A phenylalanine on a loop, beside a run of β-strand, marked the site examined on this Cu-Zn superoxide dismutase from Gammaproteobacteria.

Target sequence: MRNPTRSTVPALLVSATLISSSLAYANDSIDVDIYQATTEGRADALGAVTLEENEHGVLITTALNGLGPGPHGFHLHENPDCGPATKDGETTPAGAAGGHYDPDNTGSHKGPFSTEGHLGDLPRIHVGQEGKSEQTYLVPRLRMDDFRGRALVIHQGGDNYADEPQPLGGGGARVACGVVPGQ

Starting minibinder, 73 residues: LKYKFNVDPKQGPFIIARKDDGKIIIFVFQKDGSQEVEPESKEEAIEVVEYLLKAIGNKGESLLNFLKKLILR

Predicted complex (target, then binder):
């Protein structure tokens, strides 16, 4: 059910024609289903992350369960594929998702607002003692098109927004993943 | 405000989350790490957000009003 109220030009609109400029700020919303990531592929459904674009950026809402308590690294990864990948005899859950989305080839993990690191580095999520995450936050530097055709990955460990003392914020293993649809 | 912040605008100022018990957590990104703040009320959460937006130089009311609505949901 849509109920868009928006900006229009001063001229009155007649019949079924609307001014296309108002569509630039229509709420664009994607529910991304999140699954446990294993060496055998996707497993249990853990809930969803909702992405909602508005004039301030992308609003991210987590509605997740079945995760370990504490902070978890949370990143947009380059490939829309949550399957495992095997390299040198080692199979990585969600390895097919590739690395953190880094369109400017910065090569650095510097947190969710630095312009000198991965664009896909999102604010870490918080999981309560009952294994649930119900976070809502705004990411001003991203647009929905940055998320489309990528994957959201949740890591075992947290994220200190640096490559020291551990690479990639210390998140380590990929424990959950969801594919963000393209178009 | 009872909190002391050393905000790092390059890292971004903060995020807002809810704990399982419905209380608000604000993660504040600082120059030498991050700080987790658990305001005792939604009113206190709004005061923290107002302070953080001011600290990063945000002068418009549109973003602040949006975040207030998010907190008060």
């Amino acid at each position: 059910m849509r109920n868009p109220t928006r900006s229009t030009v001063p001229a009155l609109l007649v019949s079924a024609t609307l001014i296309s400029s108002s569509l630039a700020y229509a709420n664009d919303s994607i529910d991304v289903d999140i699954y446990q990531a294993t060496t055998e592929g996707r497993a249990d459904a853990l809930g969803a992350v909702t992405l909602e674009e508005n004039e301030h950026g992308v609003l991210i809402t987590t509605a997740l369960n079945g995760l370990g308590p504490g902070p978890h690294g949370f990143h947009l990864h380059e490939n829309p594929d949550c399957g495992p990948a095997t390299k040198d005899g080692e199979t990585t859950p969600a390895g097919a998702a590739g690395g953190h989305y880094d369109p400017d080839n910065t090569g650095s993990h510097k947190g969710p607002f630095s312009t000198e690191g991965h664009l896909g580095d999102l604010p870490r999520i918080h999981v309560g003692q009952e294994g649930k995450s119900e976070q809502t936050y705004l990411v001003p530097r991203l647009r929905m098109d940055d998320f489309r055709g990528r994957a959201l990955v949740i890591h075992q460990g947290g994220d200190n927004y640096a490559d020291e003392p551990q690479p990639l914020g210390g998140g380590g293993a990929r424990v959950a993943c969801g594919v963000v649809p393209g178009q | 405000l009872k909190y002391k912040f050393n905000v790092d605008p390059k890292q971004g100022p903060f995020i807002i989350a809810r704990k399982d018990d419905g209380k608000i957590i604000i993660f504040v990104f600082q120059k030498d790490g991050s700080q987790e703040v658990e305001p005792e009320s939604k009113e206190e959460a709004i005061e923290v957000v107002e302070y953080l937006l001011k600290a990063i130089g945000n002068k418009g009311e549109s973003l602040l009003n949006f975040l207030k609505k998010l907190i008060l949901r």

All structures were predictions, and every change in binding was computed from them rather than measured.

At the start, binder Phe29 lay against that phenylalanine, target Phe113, and against target Tyr161. The binder's first strand met target Pro123, Gln135 and Tyr137, while its second helix covered target Asn54, His56, Leu59 and Thr136. Each round was compared with the reference, the best design up to that point.

## Round 1: position 63

Leu63Val lowered computed binding and was dropped. The leucine, in the second helix, had rested on target His56. With the shorter valine the binder could not be placed reliably, leaving the cause uncertain.

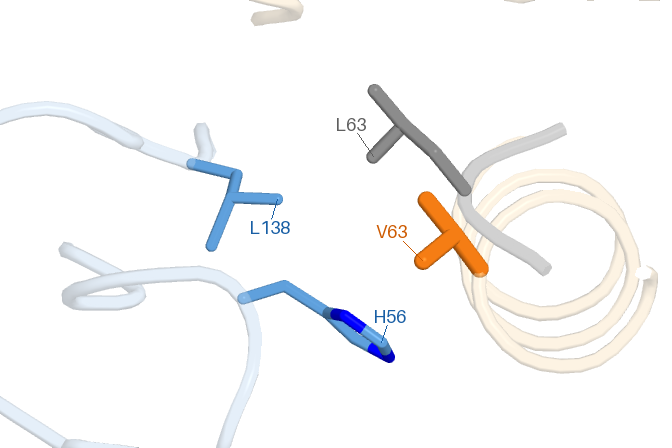
Leu63Val near target His56 and Leu138, with the old side chain gray, the new one orange and target residues blue. Here and below, any dashes link polar atoms that lie close in one sampled model; only those that persist from model to model count as bonds in the text.

## Round 2: position 66

Phe66Arg raised computed binding sharply and became the reference. This helix phenylalanine had touched target Asn54, His56 and Leu59; arginine formed a salt bridge with target Glu52 in a different pose. A flexible, polar side chain may have suited this partly polar patch better than a ring, although the rearrangement obscured the role of any single contact.

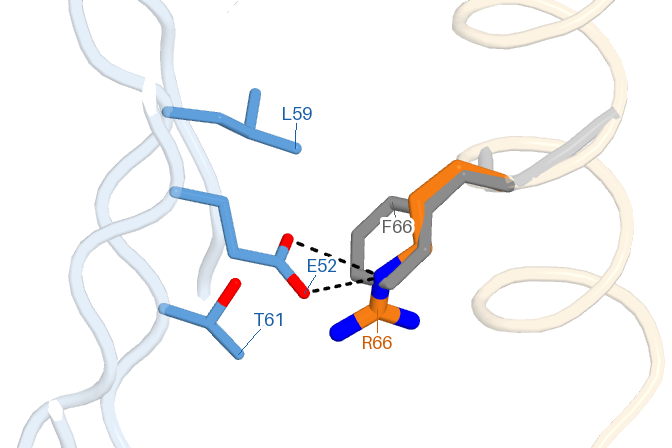
Phe66Arg with target Glu52, Leu59 and Thr61, the old binder laid onto the new pose.

## Round 3: position 60

Gly60Ser was computed to be strongly unfavorable and was set aside. The loop glycine had made no lasting target contact, and the mutant had no dependable pose. The contacts offered no explanation.

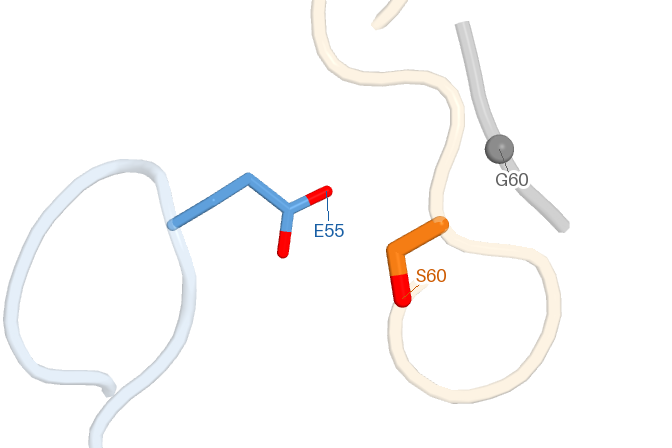
Gly60Ser near target Glu55.

## Round 4: positions 11 and 18

With Gln11Arg/Arg18Lys, computed binding went down, so the reference stayed. Binder loop residue 11 touched target Phe113 either way. In the first strand, lysine kept the backbone hydrogen bond to target Glu134 but lost arginine's salt bridge to it. That loss may have mattered, though the mutations were not separated.

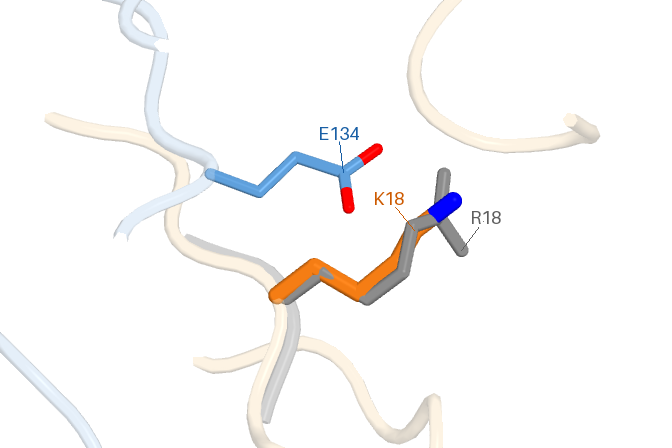
Arg18Lys beside target Glu134.

## Round 5: position 70

Leu70Phe was computed to be strongly favorable and was carried forward. Near the end of the second helix, leucine had reached only target Thr136, whereas phenylalanine also covered target Thr61, Glu134 and Gln135. The broad ring probably filled out the packing against these strands. Binder Arg66 also gained contact with target Leu59 and a hydrogen bond to target Thr61.

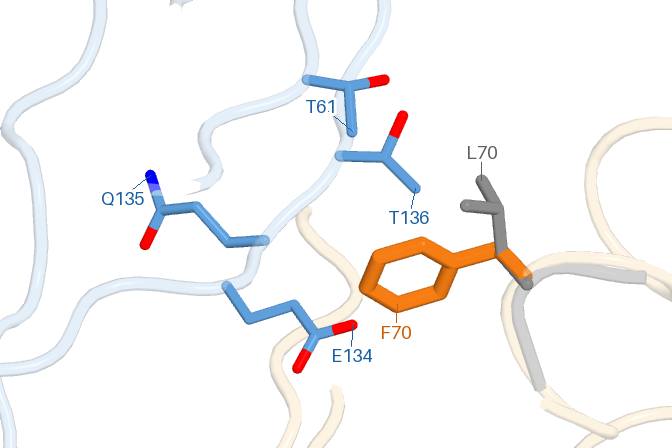
Leu70Phe with target Thr61, Glu134, Gln135 and Thr136.

## Round 6: position 67

Leu67Tyr left computed binding about level and was not kept. From the second helix, tyrosine retained leucine's contact with target Leu59 and added target Thr136, but the extra reach brought no evident benefit.

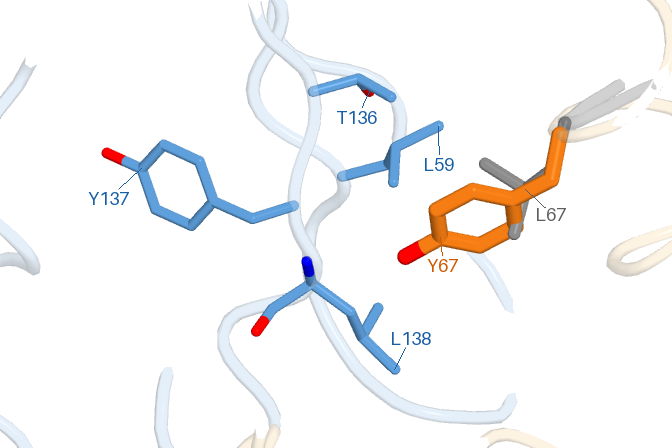
Leu67Tyr among target Leu59, Thr136, Tyr137 and Leu138.

## Round 7: position 11

Gln11Asp was computed to be roughly neutral, and the reference stood. Glutamine had leaned on target Phe113 and hydrogen-bonded to its backbone, while the shorter aspartate only grazed it. This loop contact apparently contributed little.

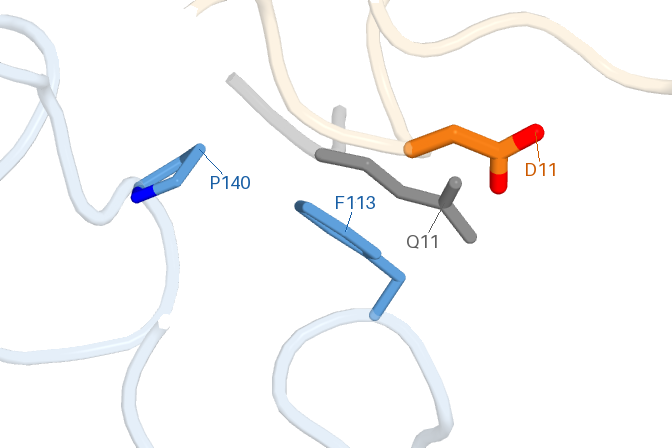
Gln11Asp near target Phe113 and Pro140.

## Round 8: positions 60 and 63

Gly60Ser/Leu63Val hardly moved computed binding and was not adopted. Serine met target His56, and valine, like leucine, only brushed the target. Hydrogen bonds from binder Asn58 to target His56 and from binder Arg66 to target Thr61 disappeared. Each mutation had been unfavorable alone on an earlier reference, suggesting that their cost depended on the surrounding interface.

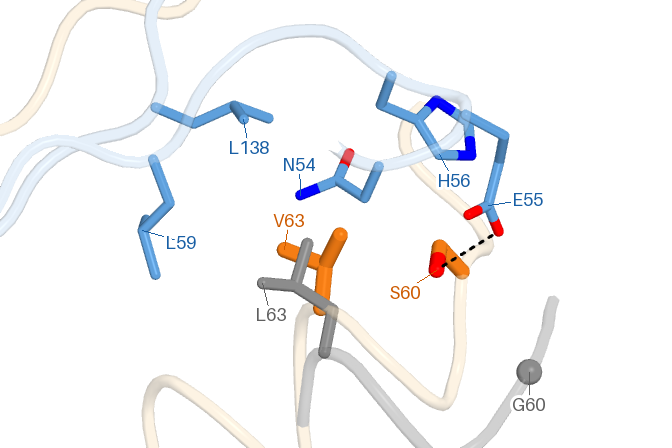
Gly60Ser/Leu63Val with target Asn54, Glu55, His56, Leu59 and Leu138.

## Round 9: position 27

After Phe27Asn, computed binding was about the same, and the reference was retained. This second-strand position lost its contact with target His126, and the pose shifted. Binder Phe14 gained target Pro123, Pro112 and Val139, while binder Gln11 left target Phe113 and binder Ile15 left target Gln135 and Tyr137. The gains and losses may have cancelled.

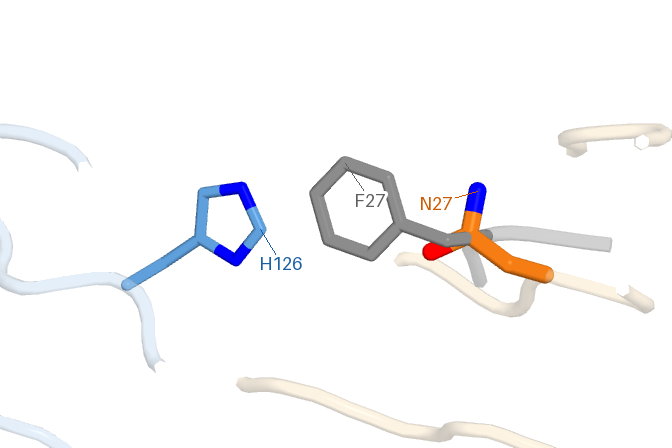
Phe27Asn beside target His126.

## Round 10: positions 18 and 70

Arg18His/Phe70Gln was computed to be unfavorable and was discarded. Histidine preserved the backbone hydrogen bond to target Glu134 but not the salt bridge. Glutamine hydrogen-bonded to target Thr136 but gave up the ring's contacts with target Thr61, Glu134 and Gln135. Either loss could have been responsible.

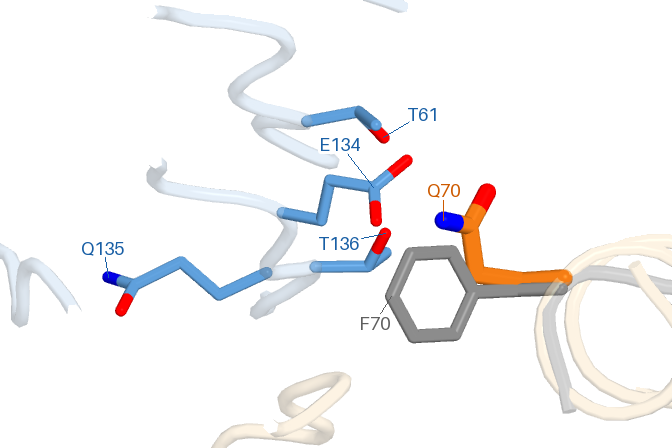
Phe70Gln with target Thr61, Glu134, Gln135 and Thr136.

## Round 11: positions 18 and 63

Arg18Lys/Leu63Met sent computed binding down and was not kept. This time lysine held both the salt bridge and the backbone bond to target Glu134, and methionine settled against target Asn54, which leucine had only skimmed. These contacts did not account for the decline.

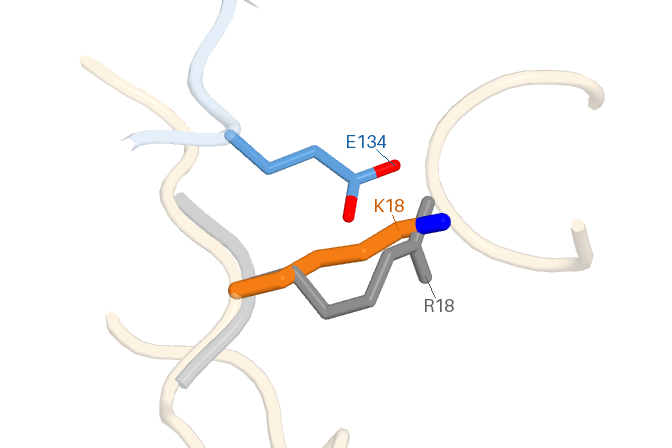
Arg18Lys next to target Glu134.

## Round 12: position 16

With Ile16Thr, computed binding fell steeply, and the reference stayed. Isoleucine, in the first strand, had lain against target Thr136 and shared a backbone hydrogen bond with it. In the shifted pose, threonine touched target Tyr137, the backbone bond passed to binder Ala17, and binder Gln11 and Ile15 lost contacts. A smaller, more polar side chain may have supported the strand pairing less well.

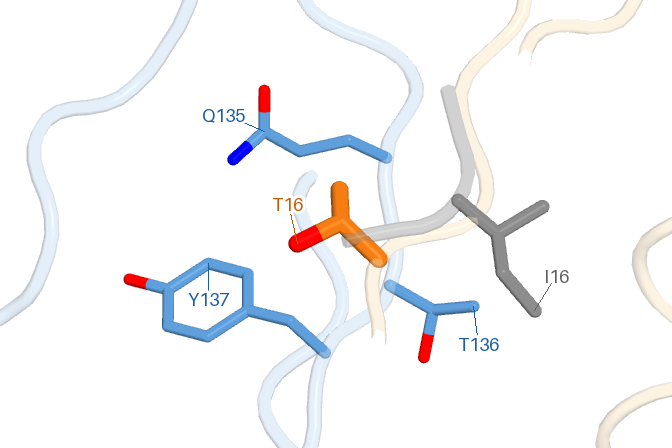
Ile16Thr with target Gln135, Thr136 and Tyr137.

## Round 13: positions 27 and 29

With Phe27Glu/Phe29Leu, computed binding went up, giving a new reference. Glutamate scarcely reached target His126, where the ring had rested, while leucine kept target Phe113 and added target Pro123 and Tyr161. The pose shifted, bringing binder Phe14 onto target Pro112, Phe113 and Pro123 as binder Gln11 and Ile15 lost contacts. Better hydrophobic packing around these target loops was a plausible cause, but neither mutation was tested alone.

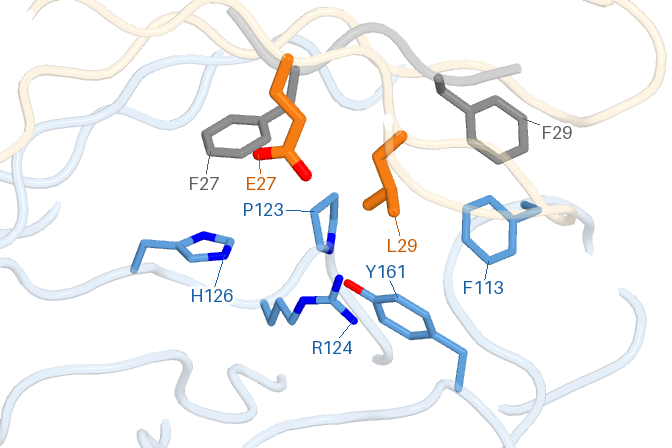
Phe27Glu/Phe29Leu among target Phe113, Pro123, Arg124, His126 and Tyr161.

## Round 14: position 20

Asp20Glu made little difference to computed binding and was left out. The longer side chain reached from the first strand to target Gly128, where aspartate had had no stable partner. Binder Asp21 lost contact with target Glu130, perhaps offsetting this.

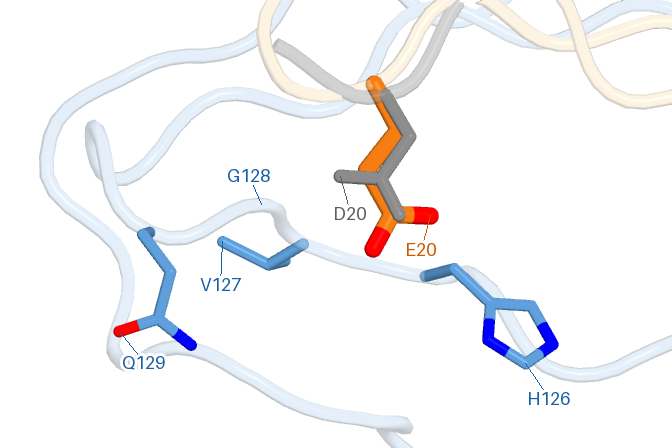
Asp20Glu near target His126, Val127, Gly128 and Gln129.

## Round 15: position 70

Phe70Tyr was computed to be unfavorable, so phenylalanine remained. Tyrosine touched target Thr61, Gln135 and Thr136 and hydrogen-bonded to the backbone of target Glu134 and Gln135, while binder Phe14 lost target Leu138. The new bonds may not have repaid the cost of stripping water from the hydroxyl.

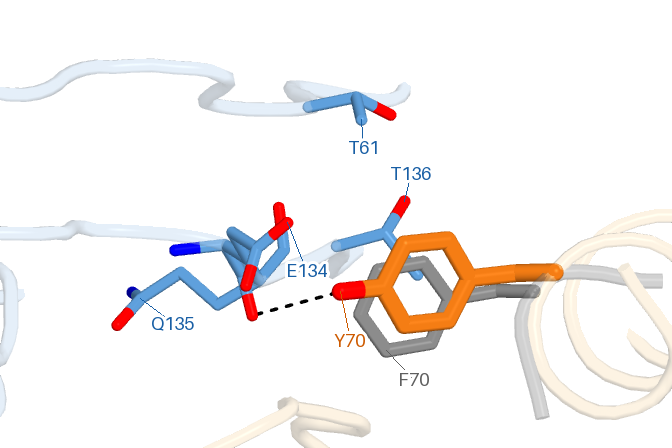
Phe70Tyr with target Thr61, Glu134, Gln135 and Thr136.

## Round 16: positions 60 and 63

Gly60Ser/Leu63Val, tried on the newer reference, was computed to be about neutral and was not retained. Serine met target His56 more fully than glycine had, and valine preserved leucine's contact with target Leu138, which apparently did not require the longer side chain.

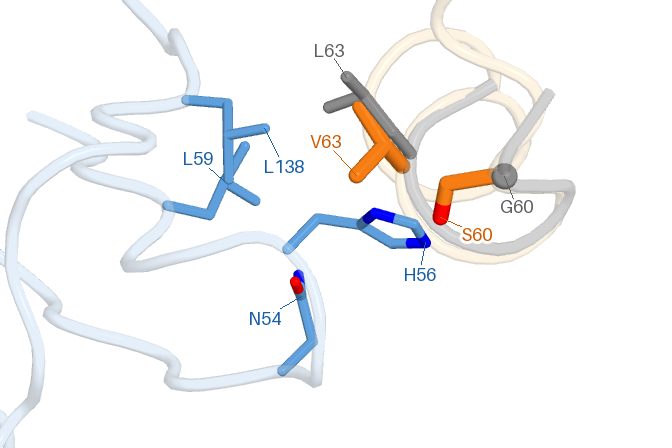
Gly60Ser/Leu63Val near target Asn54, His56, Leu59 and Leu138.

## Round 17: position 66

Arg66Glu left computed binding essentially unchanged, and arginine stayed. Contact with target Leu59 survived, but the salt bridge to target Glu52 gave way to neighboring negative charges. Tolerance of this reversal suggested that the bridge mattered little in this pose, and that the gain in round 2 may have owed more to replacing phenylalanine and repositioning the binder.

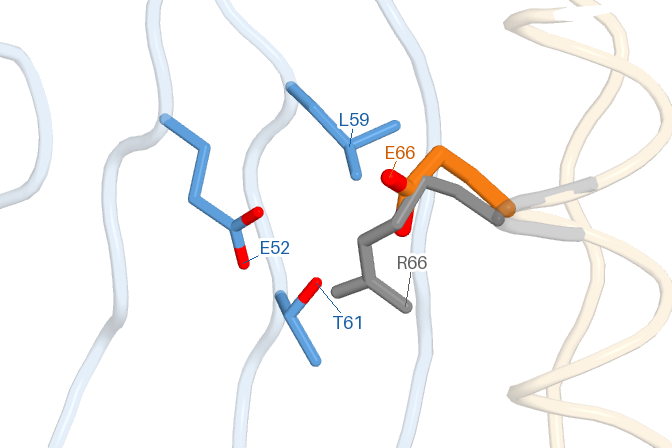
Arg66Glu with target Glu52, Leu59 and Thr61.

## Round 18: position 21

Asp21Asn had no clear effect on computed binding and was not adopted. The loop aspartate had lain along target Gly128, Gln129 and Glu130, hydrogen-bonding to their stretch of backbone despite the glutamate's like charge. Asparagine only grazed target Glu130, so relief of repulsion may have balanced the lost contacts.

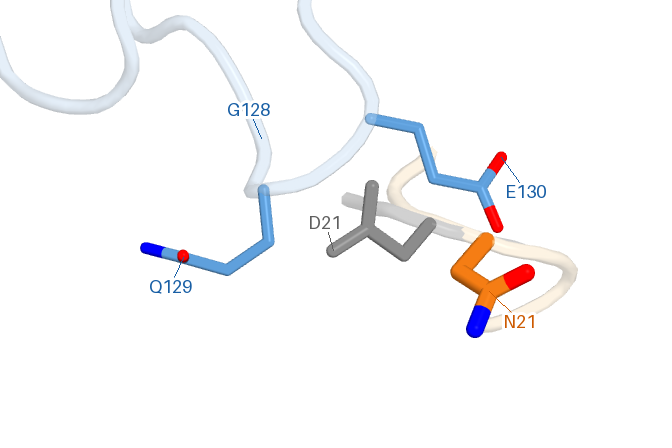
Asp21Asn beside target Gly128, Gln129 and Glu130.

## What the predictions favored

The best design came from round 13. It carried Phe27Glu/Phe29Leu/Phe66Arg/Leu70Phe, with a confidently predicted interface and computed binding far above that of the start.

Final sequence: LKYKFNVDPKQGPFIIARKDDGKIIIEVLQKDGSQEVEPESKEEAIEVVEYLLKAIGNKGESLLNRLKKFILR

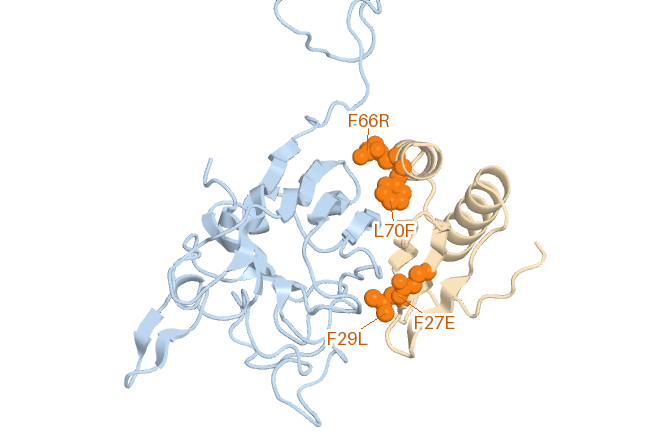
The final complex, with the target pale blue, the binder pale orange and side chains that differ from the start as orange spheres.

The predictions favored a binder strand paired with the target's, flanked by hydrophobic packing. In the final pose, binder Ala17 and Lys19 made the backbone bonds to target Thr136 and Glu134, roles held earlier by binder Ile16 and Arg18. Ile16 now lay against target Gln135 and Tyr137, and Arg18 against target His126 and Gln135. In the earlier pose, binder position 16 strongly preferred isoleucine to threonine, and every variant replacing Arg18 fared worse, though always alongside another mutation.

On one flank, the target loops around Phe113 and Pro123 took nonpolar side chains, binder Phe14 and Leu29, with no need for a ring at binder position 27. On the other, binder position 70 favored a plain aromatic ring over target Glu134 to Thr136. Binder position 66 accepted a long side chain of either charge beside target Leu59, while the effects at binder positions 60 and 63 depended on context.

The predictions argued against phenylalanine at binder position 66, leucine or tyrosine at 70, and a small polar residue at 16. Added hydrogen bonds or salt bridges were not by themselves a reliable sign of better computed binding.